# A minibinder on the helical face of UPF0178 protein E7547_10240

The surface covered on UPF0178 protein E7547_10240, from Oscillospiraceae, is largely helical, with leucine and phenylalanine side chains lying among charged ones. A 63-residue minibinder lays its third helix across this face, with further contacts from its other two helices. All structures and binding effects described here are computed predictions, and none has been measured.

Target sequence: MKIIIDADACPVVDIAVGIAKERNLECILVCDNTHFIQKDGAVTVIVDKGADSADCKIANLTEKSDVVITQDYGLAALVLGKGGKALNQNGLIYTDANIENLLFTRFIGKKERMAGNRTKGPKKRTAQNDADFIKAFNLCLDCN

Starting binder: SEREIVEELLRELVRRYGGDERVVRETLEEYRRYRKLIDVRDRKEIRALLKVVFFEVMAELQQ

Backbone model:
């Protein structure tokens, strides 16, 4: 079991690497070459150009029982298909039960923006977001 | 087989969520482009990829 982090714009990298280190788990950070991220206890994989490159790299690295941290619903769906677990930075655990609706909601969100409707509520990150992530991440790791 | 699973699931997705001939064609093209990311012998991985590309195509073409 390894931990793979979609590290671009991820606010929980330090938390996740810390927990991985405490648990003696292999941890991989995937990031683009303009923002080299190096953390003690993790291996950094740098991808060139394009968001598709990072998602494709993570999908190729993902094996059964791996845990992936990502905001991307499509990548999360692929991880679940491979027998892995996935969660986002706010403690949303992706499951077979919720992933199809999340993919559909992304389609509806695009449709709403084209009609001029606002579908997002921007929020400043809080300590509760970190706590929710930690709880969800430990649940994913404990269930392996 | 991969082809049979793809055809079965794509018919179900269109029945449930809609989609015209263009959506079907573009979904199959995107699936073929990205099938290298999955084990094409694994029914669960095929289903995951097809759902992802179907909703991506739906979002791009049917607004």
């Amino acid at each position: 079991m390894k931990i793979i982090i979609d590290a671009d714009a991820c606010p929980v990298v330090d938390i996740a690497v810390g927990i991985a280190k405490e648990r003696n788990l292999e941890c991989i950070l995937v990031c683009d070459n303009t923002h080299f991220i190096q953390k003690d206890g993790a291996v950094t994989v740098i991808v060139d150009k394009g968001a598709d490159s990072a998602d494709c790299k993570i999908a190729n690295l993902t094996e059964k029982s791996d845990v992936v941290i990502t905001q991307d619903y499509g990548l999360a769906a692929l991880v679940l298909g491979k027998g892995g677990k996935a969660l986002n930075q706010n403690g949303l655990i992706y499951t077979d039960a919720n992933i199809e609706n999340l993919l559909f909601t992304r389609f509806i969100g695009k449709k709403e923006r084209m009609a001029g409707n606002r579908t997002k509520g921007p929020k400043k990150r809080t300590a509760q977001n970190d706590a929710d992530f930690i709880k969800a991440f430990n649940l994913c790791l404990d269930c392996n | 087989s991969e082809r049979e699973i793809v055809e079965e699931l794509l018919r179900e997705l269109v029945r449930r969520y809609g989609g015209d001939e263009r959506v079907v064609r573009e979904t199959l093209e995107e699936y073929r482009r990205y099938r290298k990311l999955i084990d094409v012998r694994d029914r669960k991985e095929i289903r995951a990829l097809l759902k992802v590309v179907f909703f991506e195509v739906m979002a791009e073409l049917q607004q």

Each design mutates the parent sequence, meaning the best binder so far.

## The charged rim and neighboring helix contacts

The first design is E29R+A59E. Binder E29, in helix 2, has no lasting target contact, while A59, in helix 3, rests against target F107. The pair is predicted to be damaging. E59 lies against target R106, F107 and K110 and forms a salt bridge with R106, but the bridges from binder E56 to target R106 and binder K44 to target D96 disappear. The new pairing may simply displace an old one.

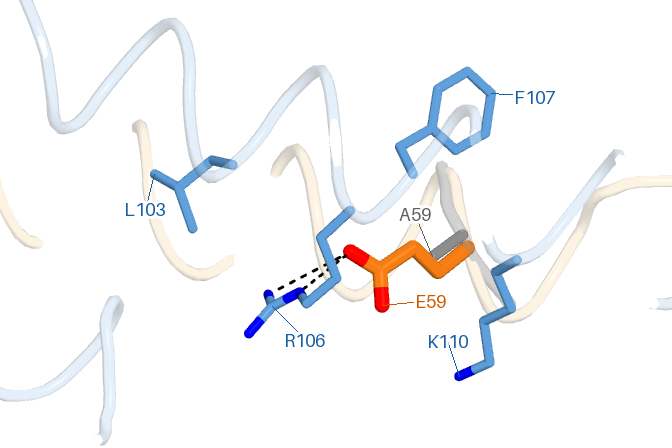
A59E beside target R106, F107 and K110, with the old side chain gray, the new one orange and target residues blue. The close-ups each come from a single predicted structure, whose polar contacts are dashed; the discussion ignores those that don't recur across predictions.

R16D+E45R reverses two charges: R16, in helix 1, pairs with target E100, and E45, in helix 3, with target K82. The reversals are predicted to be severely damaging. No reliable binding pose emerges, plausibly because both attractions become repulsions.

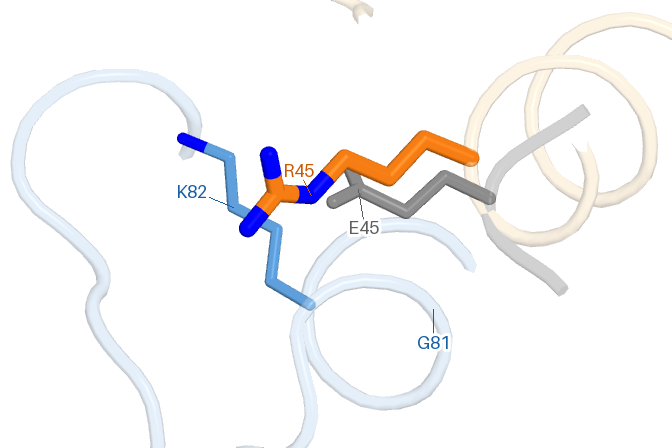
E45R near target G81 and K82.

In E45D+E56W, the acid facing target K82 is shortened, and the helix 3 partner of target R106 becomes aromatic. This design is predicted to be tolerated, with no gain, and is not kept. D45 still meets K82 and hydrogen-bonds to its backbone, while W56 finds no steady partner. New backbone hydrogen bonds from binder L37 and D39 to target N60 may offset the lost salt bridges.

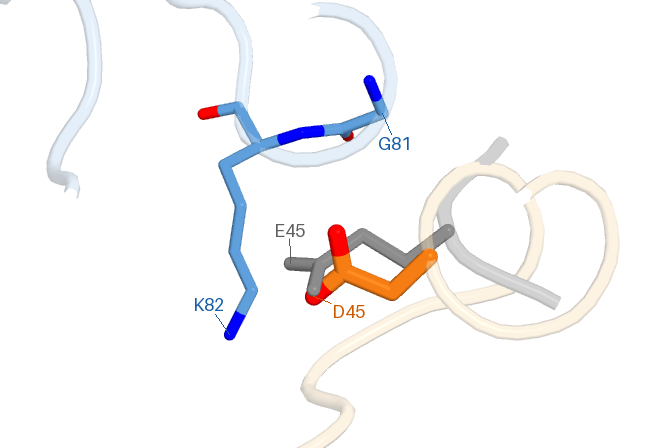
E45D alongside target G81 and K82.

L37R+F55L alters a helix 2 leucine that touches target C56 and makes a backbone hydrogen bond to target K82, along with a helix 3 ring lying against target E100, L103 and F104. The predicted effect is damaging. R37 still reaches C56, but L55 retains only L103, making lost aromatic packing a likely cause.

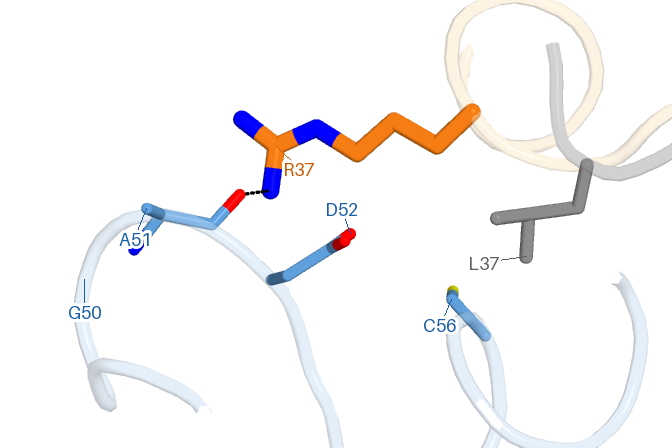
L37R near target D52 and C56, with the old binder superimposed on the new pose.

I38, in the loop before helix 3, only grazes target K82, whereas binder E60, late in that helix, pairs with target K110. Mutating both, as I38E+E60I, is predicted to be highly damaging. The binder cannot be placed with confidence, so any penalty from charging the loop or removing the salt bridge remains conjecture.

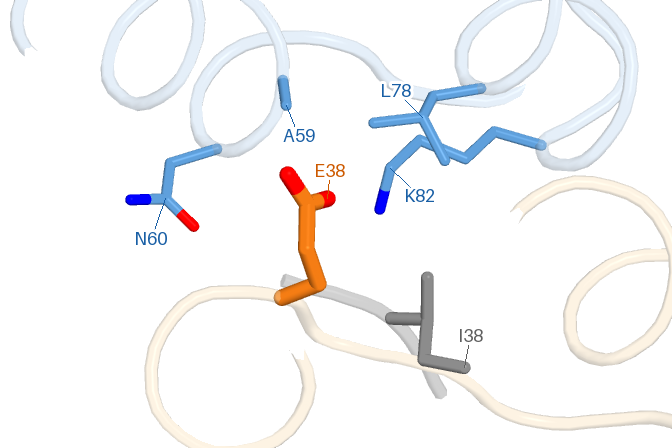
I38E among target A59, N60, L78 and K82, with the variant laid onto the earlier pose.

E60S+Q63E also replaces the partner of target K110, and makes an acid of the terminal glutamine that touches target M114. The combination is predicted to be strongly damaging. Neither new residue holds a contact. Binder A59 and Q62 now reach target K110 and K111, respectively, but apparently do not compensate.

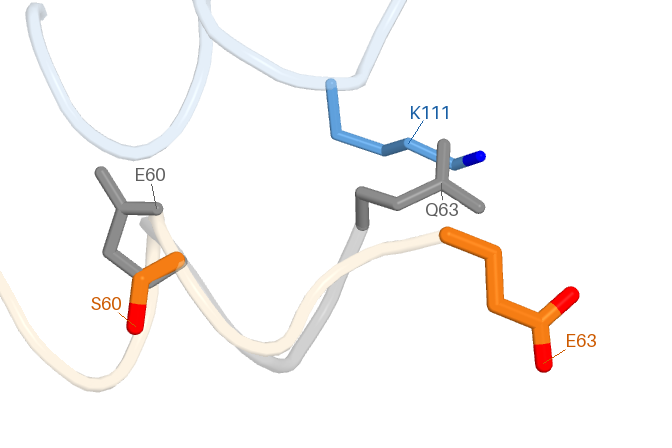
Q63E and E60S with target K111, the old binder superimposed on the new pose.

## The binder's connecting loop and its surroundings

L13V+L37Y shrinks a helix 1 residue that brushes target E100 and enlarges the one against target C56. This is predicted to be very damaging. With no dependable pose, there are no contacts to explain why, although a tyrosine may be too bulky here.

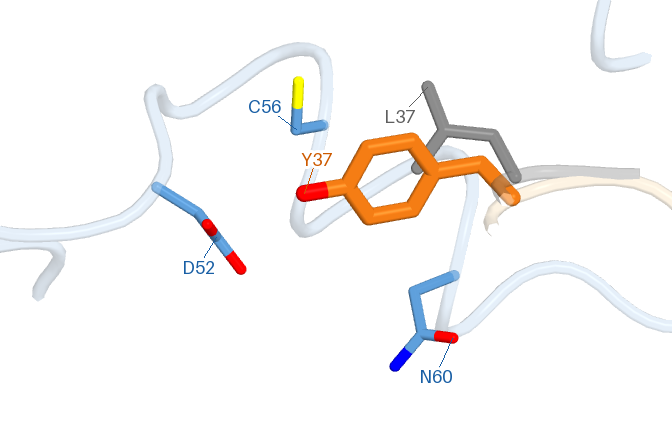
L37Y near target D52, C56 and N60.

L13F+I38V changes two residues with only glancing contacts, to target E100 and K82, respectively. The design is predicted to be advantageous and becomes the parent sequence. F13 has no steady target contact, but V38 settles against target C56, binder L37 and D39 make backbone hydrogen bonds to target N60, and D39 makes another to target K82. A better-seated loop may outweigh the loss of binder K44's bridge to target D96, though neither mutation can be credited alone.

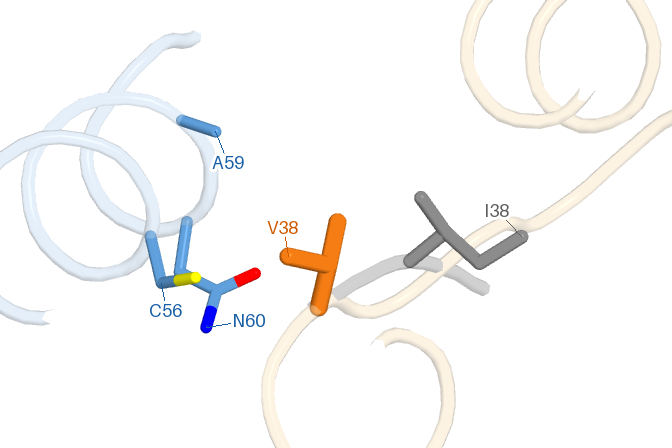
I38V beside target C56, A59 and N60, with the old binder laid onto the new pose.

In this parent sequence, R16 only skims target E100, while L37 contacts target C56 and N60. R16G+L37I is predicted to be damaging. I37 preserves the leucine's interactions and G16 makes none, so the contacts explain little. Glycine's flexibility may destabilize helix 1.

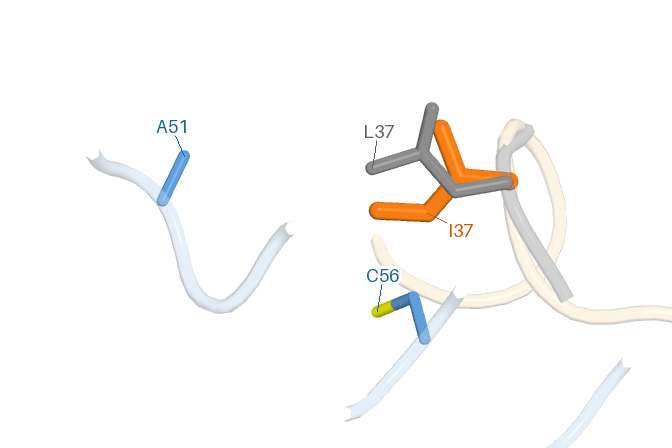
L37I next to target A51 and C56.

D39Y+E45N removes two acids: the loop residue with backbone hydrogen bonds to target N60 and K82, and the salt-bridge partner of K82. A severely damaging effect is predicted. Y39 leans on N60 and keeps only that hydrogen bond, while N45 touches K82 and bonds to the backbone of target G81. The lysine probably favors the negative charge that both mutations take away.

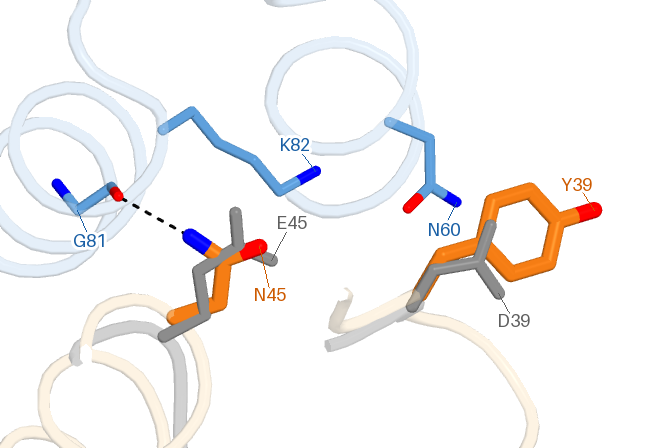
D39Y and E45N around target N60, G81 and K82.

## Along the target helix from E100 to M114

Binder Y17, in helix 1, hydrogen-bonds to target E100, and F55 covers target L103 and F104. Replacing both rings through Y17M+F55E is predicted to be highly damaging. M17 loses steady contact and E55 keeps only L103. The likely costs are a missing hydrogen bond and a charge placed against a hydrophobic patch.

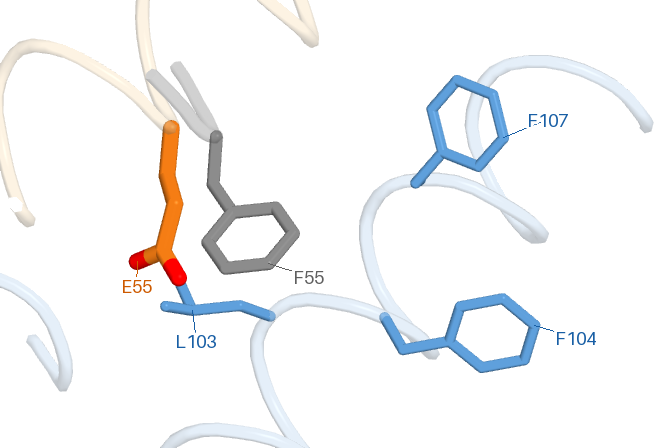
F55E facing target L103, F104 and F107.

R16G+K51R changes the arginine that skims target E100 and the helix 3 lysine that forms a salt bridge with it. The result is predicted to be strongly damaging. G16 makes no steady contact, while R51 keeps the bridge and lies against target E100 and L103. Farther away, binder V38 leaves target C56 and the backbone bonds to target N60 vanish. Since the earlier R16G design keeps those contacts, the larger arginine may be unseating the loop.

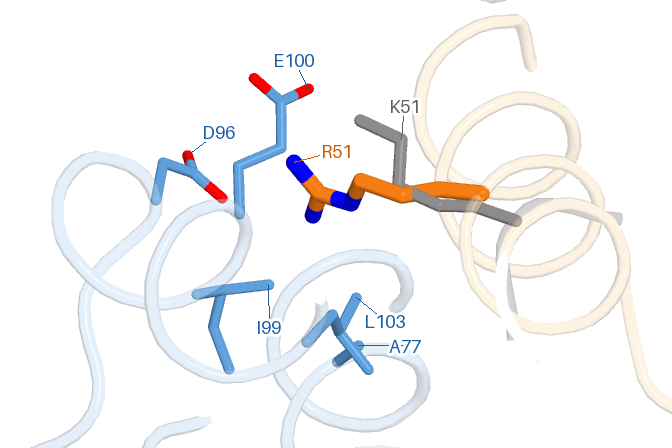
K51R among target D96, I99, E100 and L103.

K51M+Q62L makes two helix 3 residues hydrophobic: the lysine paired with target E100 and a glutamine touching target F107. Predicted to be highly advantageous, both mutations enter the parent sequence. M51 fits against target E100 and L103, and L62 spans target F107, K110, K111 and M114. Binder R47 takes over the bridge to E100, while binder K44 regains target D96 and hydrogen-bonds to the backbone of target L80. The interface seems to gain nonpolar packing without sacrificing charge pairing.

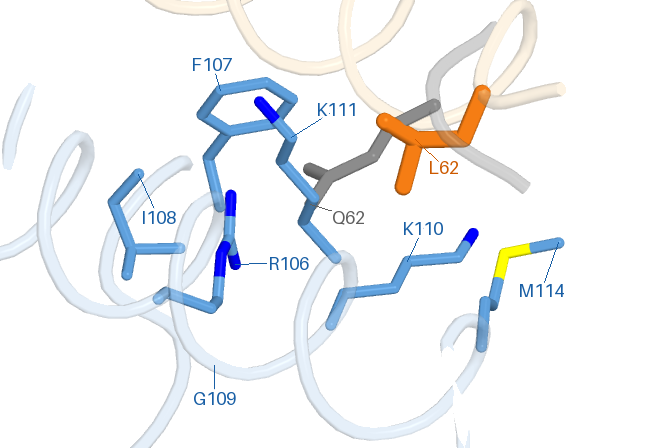
Q62L beside target F107, K110, K111 and M114.

Y34M+A59E replaces a helix 2 tyrosine that hydrogen-bonds to target D52 and touches target C56, along with the alanine now against target K110. This pair is predicted to be advantageous and is carried forward. M34 keeps C56, and E59 again bridges to target R106 while contacting target F107 and K110. Unlike in the first design, binder E56 has no bridge to lose, which may explain the different outcome, although the accompanying mutation differs too.

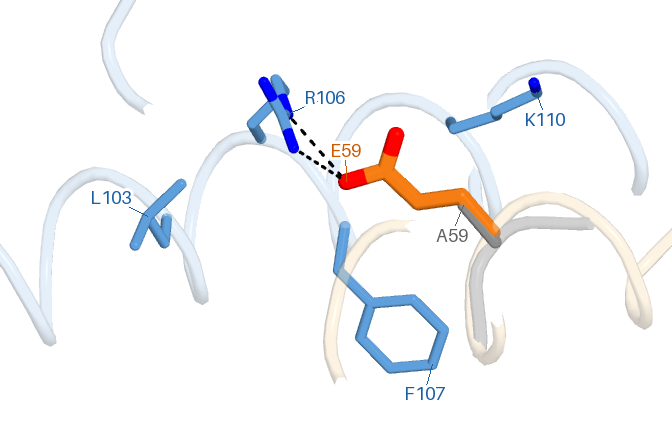
A59E with target L103, R106, F107 and K110.

F13Y+F55L adds a hydroxyl to a ring that grazes target E100 and removes the ring covering target L103 and F104. The change is predicted to be severely damaging. Y13 remains marginal, L55 loses F104, and binder R47 and L62 lose their interactions with target E100 and K110, respectively. As before, leucine seems too small to span the patch.

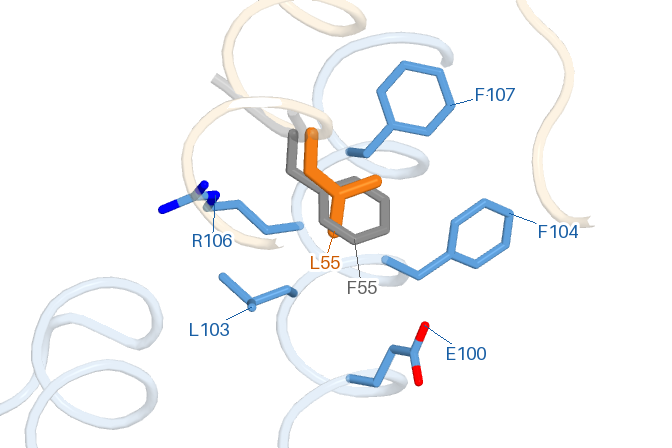
F55L near target E100, L103, F104 and F107.

## The flanks of the hydrophobic patch

In helix 3, E56 now sits near the like charge of target D52, and M58 touches target F107. E56D+M58Q is predicted to be tolerated, leaving the parent sequence unchanged. D56 pairs with target R106, Q58 keeps F107, and binder F55 also reaches that ring. These additions bring no evident benefit, perhaps because binder E59 already pairs with R106.

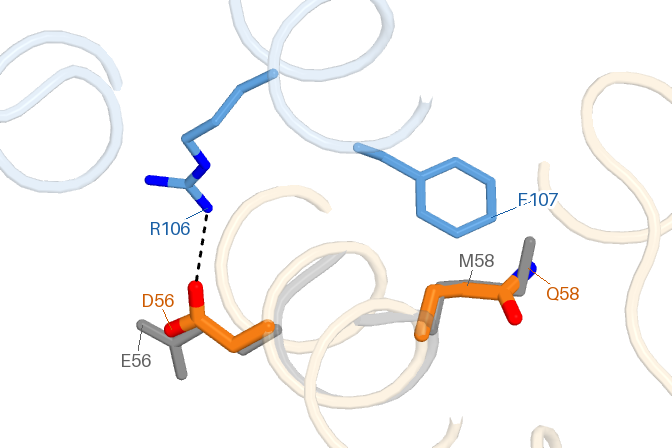
E56D and M58Q beside target R106 and F107.

Y17H+L62A changes the tyrosine contacting target E100 and F104 and trims the leucine against target F107, K110 and K111. The predicted effect is neutral, and neither mutation is retained. H17 reproduces the tyrosine's hydrogen bond and packing, suggesting that another polar ring can serve. A62 keeps only K111, a loss that closer contact between binder F13 and target E100 may offset.

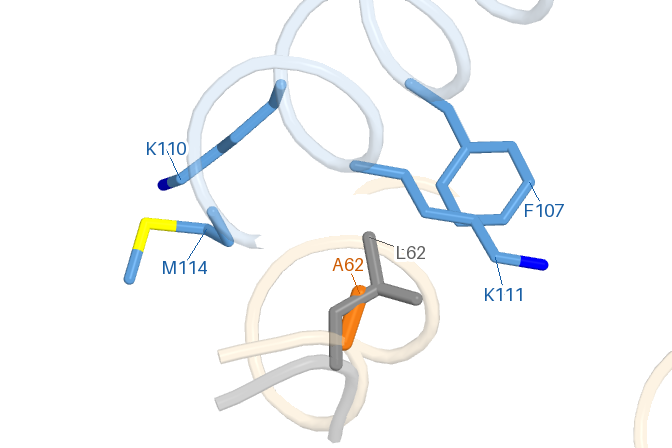
L62A near target F107, K110, K111 and M114.

L37R+L62A combines the same truncation with replacement of the leucine contacting target C56 and N60. It is predicted to be tolerated, without displacing the parent sequence. R37 preserves those contacts and adds a hydrogen bond to target S53, while A62 scarcely reaches the target. This tolerance points to F55L as the likelier culprit in L37R+F55L, and hints that K51M matters more than Q62L, though no design isolates either.

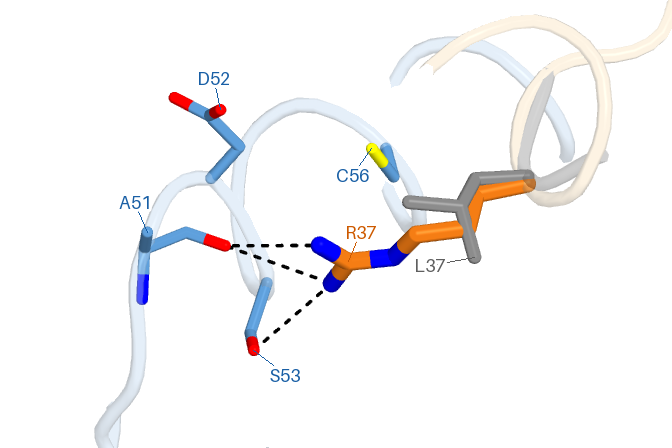
L37R beside target D52, S53 and C56.

## The assembled interface

The best design carries L13F+Y34M+I38V+K51M+A59E+Q62L. Together these mutations are predicted to be highly advantageous over the start, with a confidently modelled interface.

Final binder: SEREIVEELLREFVRRYGGDERVVRETLEEYRRMRKLVDVRDRKEIRALLMVVFFEVMEELLQ

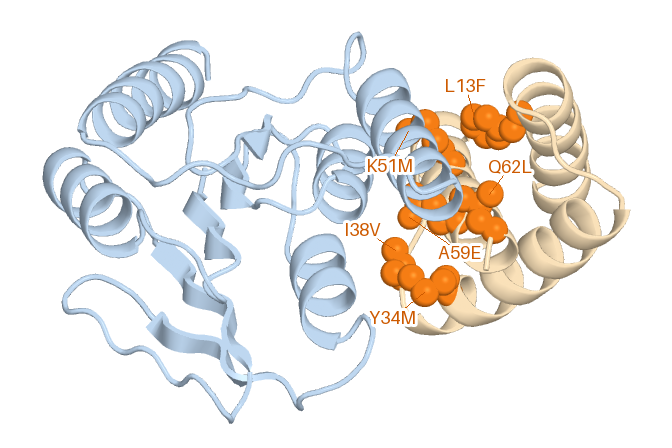
The whole final complex, with the target pale blue, the binder pale orange and side chains that differ from the start as orange spheres.

The predictions favor a hydrophobic stripe along binder helix 3: L49 and V52 against target L78, methionine at 51 against target E100 and L103, and phenylalanine at 55 across target L103 and F104. A hydrogen-bonding ring at binder position 17 suits target E100. Binder M34, L37 and a compact V38 gather around target C56, with backbone hydrogen bonds tying this region to target N60 and K82.

Around that center, they favor complementary charges: acids at binder positions 45 and 59 for target K82 and R106, and bases at 16 and 47 for target E100, at 44 for target D96, and at 33 for target D52. Binder positions 56, 58 and 62 appear more permissive.

Because the mutations come in pairs, individual warnings remain inferences. The predictions most consistently disfavor losing the binder's ring at 55, and also argue against glycine or an acid at 16, removing the acids at 45 or 60, tyrosine at 37, an acid at 38, and arginine at 51.